# Tuning an antibody against a DUF7716 protein

The target is a DUF7716 domain-containing protein from Polyangia: MNLIDAVAMIHTLDQELAICAKRPWTGDAECVTVMLDRSDKVPTATTDAGFEYLLEVHVALEVLEVFGDREPTLDQKLRLIIFYAENDAFPDWVYDD

The starting antibody Fv, numbered sequentially along each chain: VH: QVQLKESGPGLVAPSQSLSITCTVSGFSVTNQEFHWVRQPPGKGLEWLGVISAKGTTYYNSALMSRVSISKDNSKSQVFLKMKSLQTDDTAMYYCARLHVIPVIGEPPEDYWGQGTSVTVSS VL: QAVVTQESALTTSPGETVTLTCRSSTGARRRRRRANWVQEKPDHLFTGLIGGTSNRFPGVPARFSGSLIGDKAALTITGAQTEDEAIYFCALVRFKTLVFGGGTKLTVL

The predicted pose of the binder on its target:
Amino acid sequence: MNLIDAVAMIHTLDQELAICAKRPWTGDAECVTVMLDRSDKVPTATTDAGFEYLLEVHVALEVLEVFGDREPTLDQKLRLIIFYAENDAFPDWVYDD
Amino acid sequence: QVQLKESGPGLVAPSQSLSITCTVSGFSVTNQEFHWVRQPPGKGLEWLGVISAKGTTYYNSALMSRVSISKDNSKSQVFLKMKSLQTDDTAMYYCARLHVIPVIGEPPEDYWGQGTSVTVSS
Amino acid sequence: QAVVTQESALTTSPGETVTLTCRSSTGARRRRRRANWVQEKPDHLFTGLIGGTSNRFPGVPARFSGSLIGDKAALTITGAQTEDEAIYFCALVRFKTLVFGGGTKLTVL
């Protein structure tokens, strides 16, 4: 599946899984959901296939809560998730209407 | 001129409930997270929980059955409630805006309340 | 449940460099590992020093710096001053939750 598809269906994904995606991280990026190993690392088979850790599903869901009562578009959700995954921070526009 | 000010009962009997109000001035509570932290006499800090900007709460797992955090955006107030208090709940109680997740372009800042003393005694 | 470990006490002298450390028992091994540092001075005076592992808060003296050293978070005071005598707490952060360490009492003699 593509990263934008994963974001669109984020509420149906198993919250304990990690989203891993191939770079560059865009809506078209190929992504998978995997269980992290006992050391909280991406399984070697997944990294060998070119996937990198993006966010755990439950983290992505909680990142999206920053919108509060606002109704973000799918594209706004995707941009926020990618930004947070790359920067470990919210973007300066996160509270803009 | 950011201020966080805790107001609580001071003295509480064992088995009773605690309510503390944190009144926030100098910035909006609507888009901010607020934490509750306590410090028993002569001891370190214990994180109690947080309420997110959206109103989602996360609690210290050791205390989550007894702790409730809420807020009223229109009054700029954040509330801590704890039930079934015992003498080892005696502490200074603080509300704080802690910069746990940075926002690009904003300076990281913490704001601590002055604290309110709660003594649990018969 | 994670336990966060700090040195219980350290002694330094004015002008010396001292490093305080903070370690989780579970090891926060992802890019979500963040450490905040808070200073406590007498009369329950709490001052935030560092957020997000290395971001010094406005008004905090430049002698304070935060970093990661291996699996530990570190607070370094370069050129300690007598007013730096205090208790230093770290908090290890996982998204919206955090756990405080037991605090390090720094004595400056």

Every structure here is modeled, and every binding outcome is a prediction drawn from those models rather than a measurement.

## The heavy CDR3 and light CDR1 loops

As a result of heavy V103->I / light R30->G / light R32->S, predicted affinity falls. At the start, heavy V103 rests on target F90, while light R30 and R32 form salt bridges with target E56 and D88. Removing those charges may hurt, but the variant has no reliable pose to check.

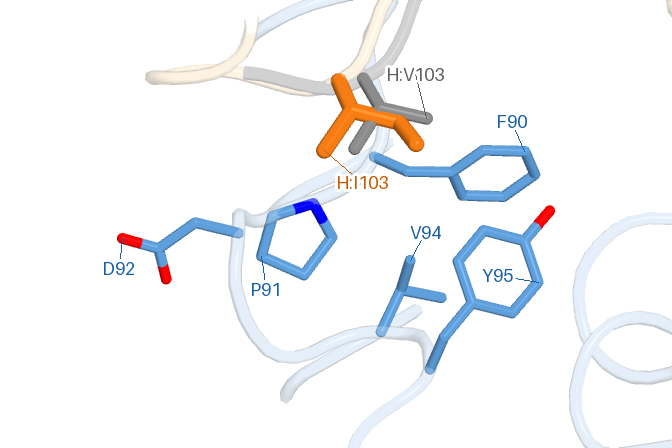
Heavy V103->I, with the old side chain gray, the new one orange, and target residues including F90 and D92 blue. The close-ups each come from a single predicted structure, whose polar contacts are dashed; the text counts only contacts that most of the models share.

Heavy T56->K / heavy V103->Y / light R30->Q sends predicted binding far below the start. Glutamine cannot keep the salt bridge to target E56, and tyrosine adds bulk near target F90. The model cannot place this variant with confidence, so both explanations are guesses.

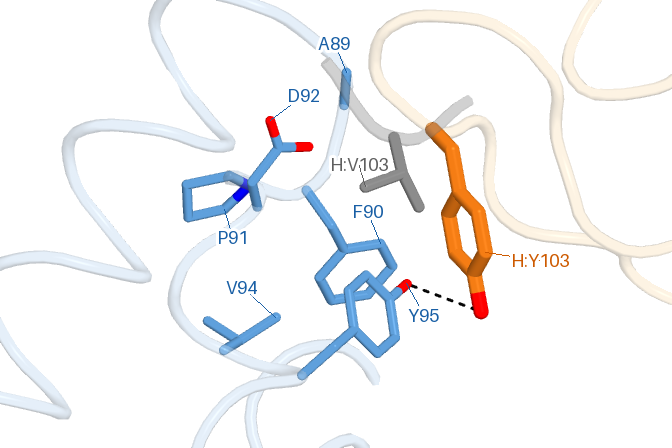
Heavy V103->Y beside target F90, P91 and D92.

The heavy N31->F / light R32->K / light F95->Y variant is predicted to bind less strongly. Heavy N31 only grazes target Y95 beforehand, while light R32 engages target L54, L55 and D88, and light F95 lies against target E62. The new pose is too uncertain to show which change matters.

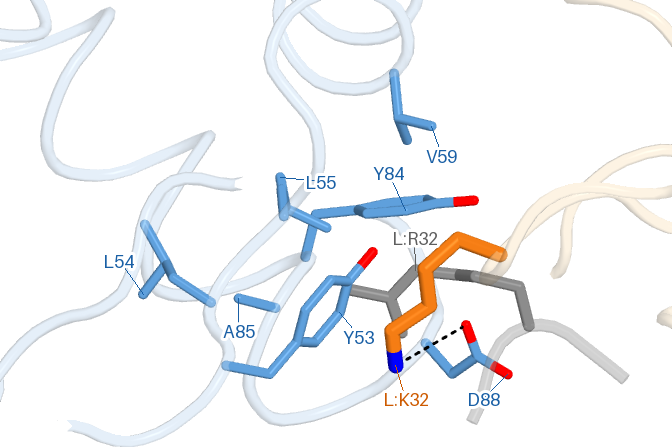
Light R32->K among target L54, L55 and D88.

## Heavy CDR2 and the light-chain loops

With heavy A53->P, the antibody is predicted to bind better than the start, and becomes the best design so far. Alanine has no stable contact, whereas proline sits against target Y95. Heavy K54 and light K96 also reach that tyrosine, although light R32 loses its hydrogen bond to the backbone of target L54. Proline's rigid ring plausibly suits the aromatic surface and steadies the loop.

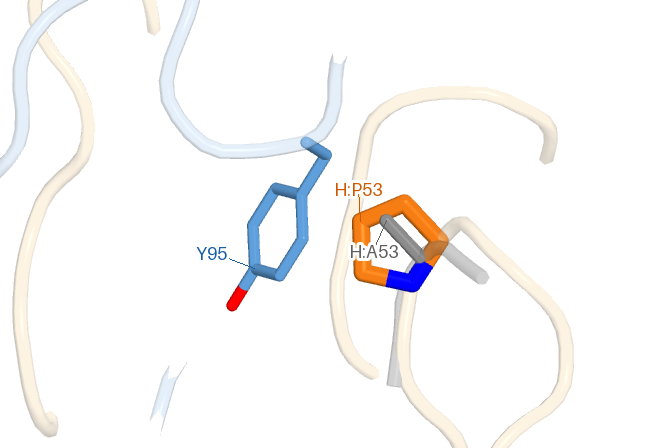
Heavy A53->P next to target Y95.

After light R32->L, predicted affinity drops. In the best design so far, this arginine touches target Y53 and pairs with target E56. Leucine finds no lasting partner and the pose moves, suggesting that a greasy side chain is a poor substitute here.

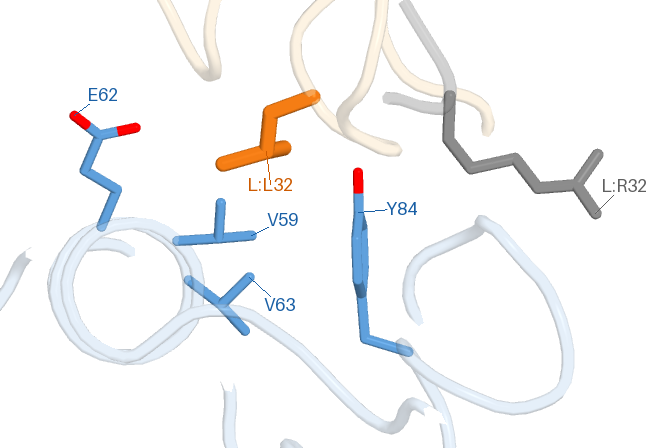
Light R32->L with target V59, E62 and Y84.

Light R94->L / light F95->H / light K96->L lowers predicted binding. The salt bridge from light R94 to target E62 goes, as does the hydrogen bond from light K96 to target Y95. Histidine touches only target E62, where phenylalanine also covers E65 and V66. New contacts, including light L96 against target E65, apparently fail to compensate.

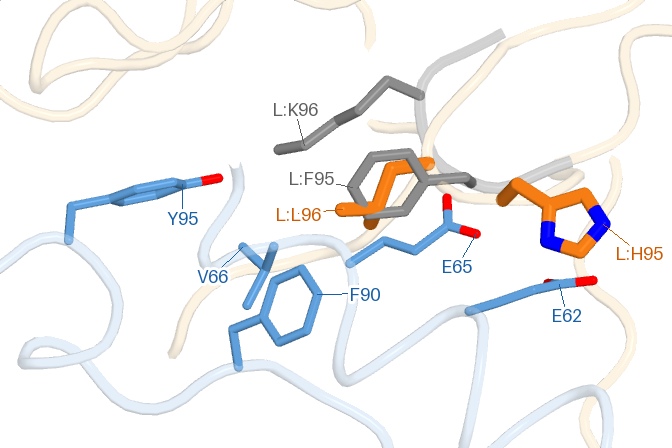
Light F95->H / light K96->L near target E62, E65 and V66.

The light R31->S / light R34->K / light K96->I variant is expected to bind more strongly, and is carried forward. Light positions 31 and 96 let go of target L36 and Y95, and light K34 keeps the salt bridge to target D88 without the hydrogen bond to target Y84. The gain may come from a shift in pose, which brings light R33 to target E62 and heavy I104 to target P91 and D92.

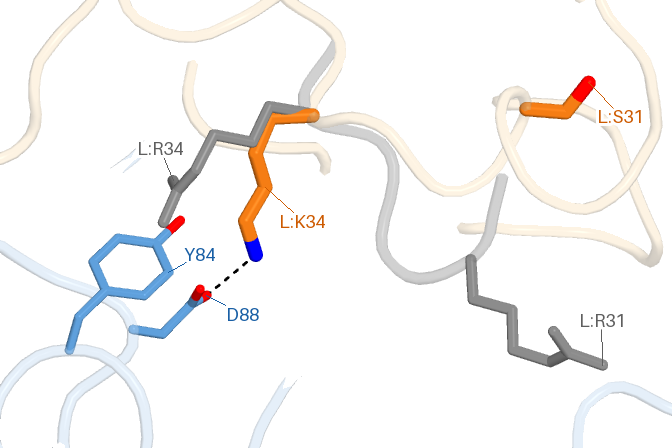
Light R31->S / light R34->K with target Y84 and D88.

With heavy S52->L / light S31->K / light F95->I, the antibody is predicted to outrank the best design so far, and takes its place. Heavy L52 reaches target V66 and Y95, where serine had no steady hold. Light K31 adds packing against target L36, D40 and Y53, along with hydrogen bonds. Light I95 trades target E65 and V66 for the largely hydrophobic V59, V63, Y84 and F90. Each looks useful, but none is tested alone.

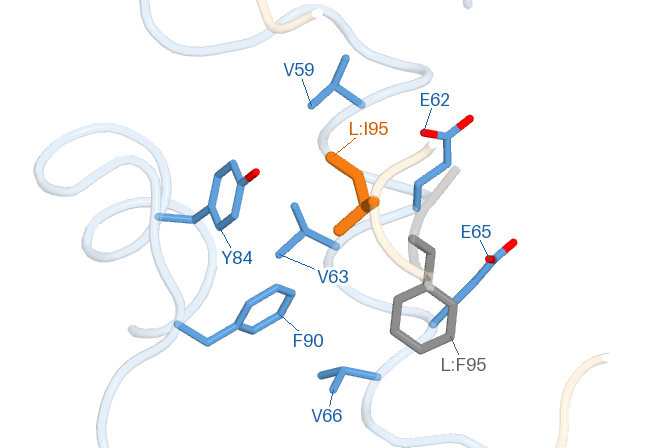
Light F95->I among target V59, V63, Y84 and F90.

## Heavy position 56 and the basic stretch of light CDR1

As a result of heavy T56->I / light R33->K / light K34->S, predicted affinity falls sharply. Heavy position 56 still touches target G68, and light position 33 has no stable partner before or after. The clearest loss is the salt bridge from light K34 to target D88, a plausible cause, though light R30 and R94 also lose packing.

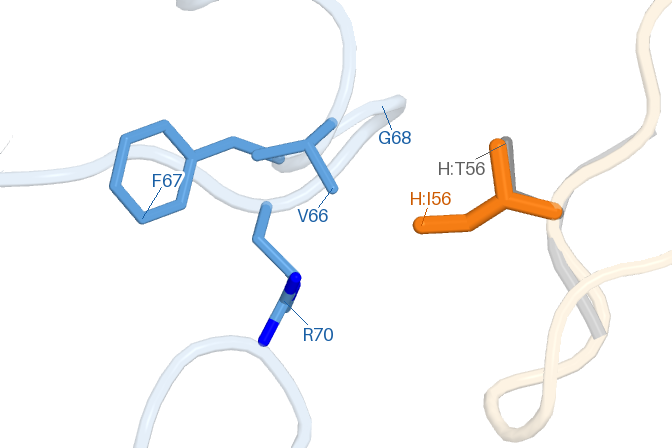
Heavy T56->I beside target F67, G68 and R70.

Heavy T56->G / light R29->K leaves predicted binding about level, and is not kept. Glycine gives up target G68, and lysine only brushes target D40, where arginine made a salt bridge. Either these contacts are dispensable, or new ones from heavy K54 to target R70 and Y95 offset them.

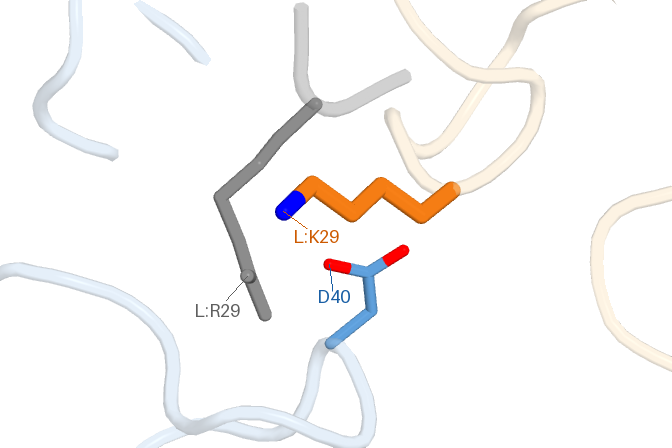
Light R29->K near target D40.

The light A28->V / light R32->G variant is predicted to bind more tightly, and becomes the best design so far. Light position 28 makes no steady contact either way. Glycine surrenders the arginine's broad contacts, including a salt bridge to target D88, but forms a backbone hydrogen bond with target Y84. Neighboring light K31 takes over at target L54, L55 and A85, so glycine may give the loop room to rearrange.

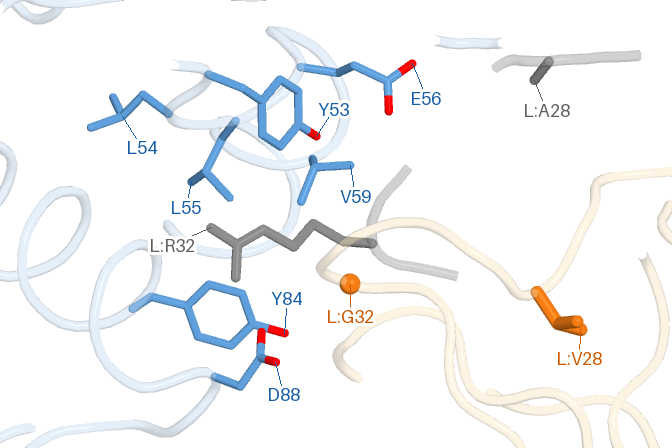
Light A28->V / light R32->G with target L54, L55, Y84 and D88.

With heavy T56->Y / heavy I101->V / light K31->I, the antibody ranks far below the best design so far in predicted binding. Tyrosine adds a hydrogen bond to target D69, and valine still meets target F90. Suspicion therefore falls on light I31, which lacks the amino group to bond with the backbone of target L54 and A85 and loses steady contact altogether. Light R33 also releases target H58 and E62.

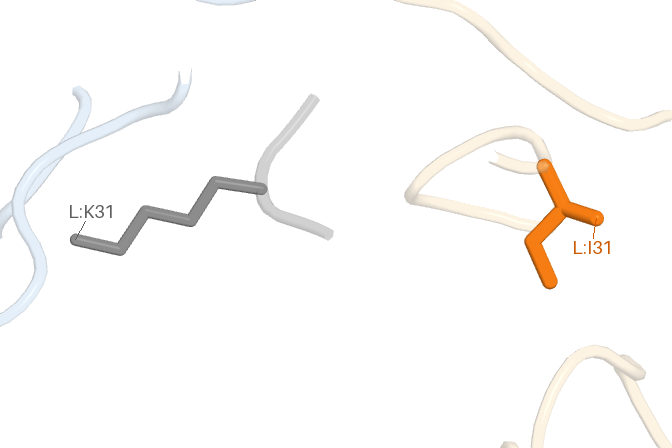
Light K31->I, with the old binder laid onto the new pose and no target residue close enough to draw.

## The target's C-terminal region and acidic surface

Following heavy K54->N / heavy T56->V / heavy I104->A, predicted affinity declines. Asparagine stays on target Y95 but loses target R70 and the salt bridge to target D97. Valine preserves the contact with target G68. Alanine retains the backbone hydrogen bond to target F90, yet no longer reaches target A89. Lost charge and lost packing may both contribute.

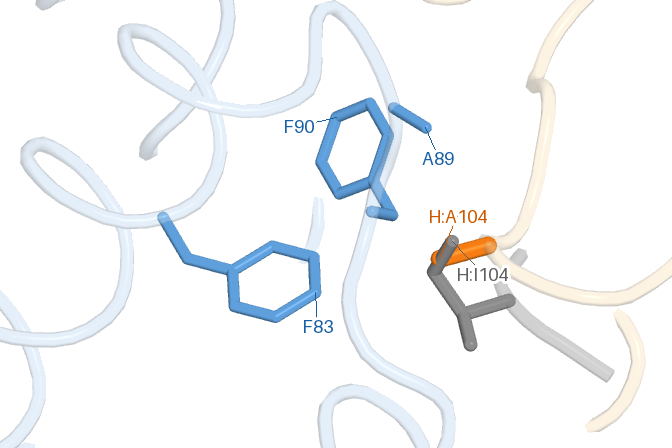
Heavy I104->A beside target F83, A89 and F90.

Heavy K54->N alone takes predicted binding down. The same contacts with target R70 and D97 disappear, even as heavy L52 gains target Y95. This isolates the lysine, and suggests that its length and positive charge suit the target's acidic tail.

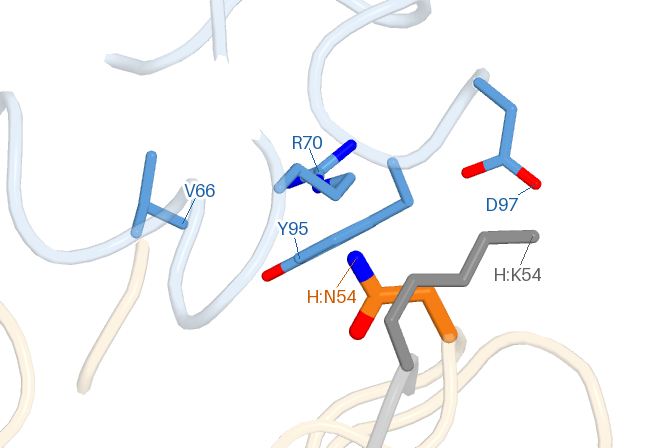
Heavy K54->N among target R70, Y95 and D97.

The light R30->T / light G32->S variant is expected to bind more weakly. Threonine abandons the salt bridges to target D40 and E56. Serine touches target V59, but the hydrogen bond to target Y84 is gone, as are those from light K31 to the target backbone. Even a small side chain may disturb this loop, though the missing charge could equally be responsible.

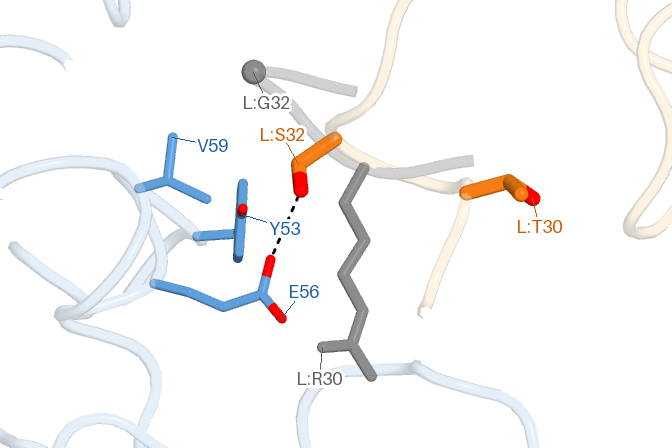
Light R30->T / light G32->S near target Y53, E56 and V59.

With heavy K54->N / heavy T56->V / heavy E106->R, the antibody trails the best design so far in computed affinity. Valine still meets target G68, and the new arginine merely skims target D92. The salt bridge to target D97 is again missing, which may be enough to explain the result.

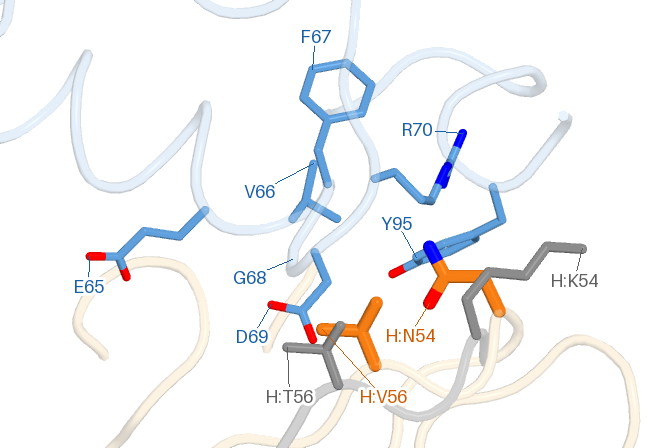
Heavy K54->N / heavy T56->V with target G68, R70 and Y95.

As a result of heavy K54->N / heavy V100->L / heavy I104->A, predicted affinity drops steeply. Beyond the losses already seen at heavy positions 54 and 104, heavy T56, Y58 and P102 stop packing against target G68, E65 and A89, respectively. Heavy position 100 has no stable target contact in either form, so any effect of leucine is probably indirect.

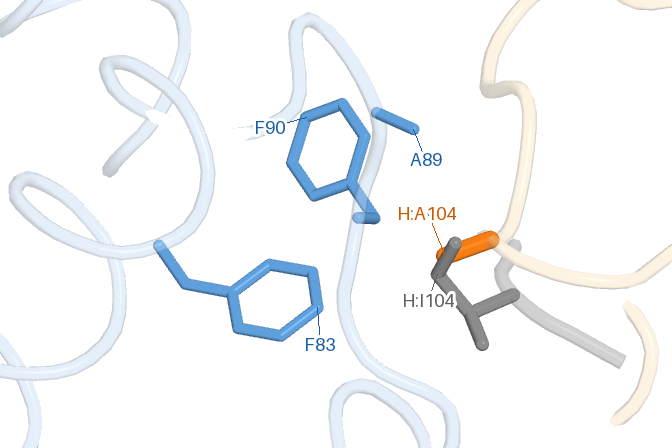
Heavy I104->A with target F83, A89 and F90.

## The whole interface

The best design overall carries heavy S52->L / A53->P and light A28->V / R31->K / R32->G / R34->K / F95->I / K96->I. It has a confidently modeled interface and is predicted to bind far better than the start.

Its sequence: VH: QVQLKESGPGLVAPSQSLSITCTVSGFSVTNQEFHWVRQPPGKGLEWLGVILPKGTTYYNSALMSRVSISKDNSKSQVFLKMKSLQTDDTAMYYCARLHVIPVIGEPPEDYWGQGTSVTVSS VL: QAVVTQESALTTSPGETVTLTCRSSTGVRRKGRKANWVQEKPDHLFTGLIGGTSNRFPGVPARFSGSLIGDKAALTITGAQTEDEAIYFCALVRIITLVFGGGTKLTVL

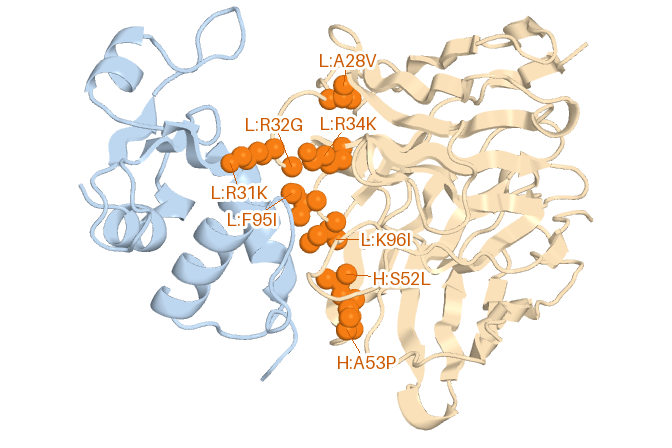
The final complex, with the target pale blue, the binder pale orange, and side chains that differ from the start as orange spheres.

The predictions favor nonpolar side chains over the target's hydrophobic surface. Light I95 meets target V63, Y84 and F90, heavy L52 meets target V66, and heavy P53, the only gain tested alone, meets target Y95. Heavy I101, P102 and I104 cover target F83, A89 and F90, with backbone hydrogen bonds to F90.

Around that surface, they favor long, positive side chains: heavy K54 for target D97, light R30 for target D40 and E56, light K34 for target D88, and light R33 and R94 for target E62. Placement seems to matter more than total charge, since light K31 engages the target backbone well with glycine beside it in place of arginine.

The predictions argue against removing those charges, putting a greasy residue at light 31 or 32, or trimming heavy I104. Of these warnings, only heavy K54->N and light R32->L rest on single changes; the others are inferred from combinations.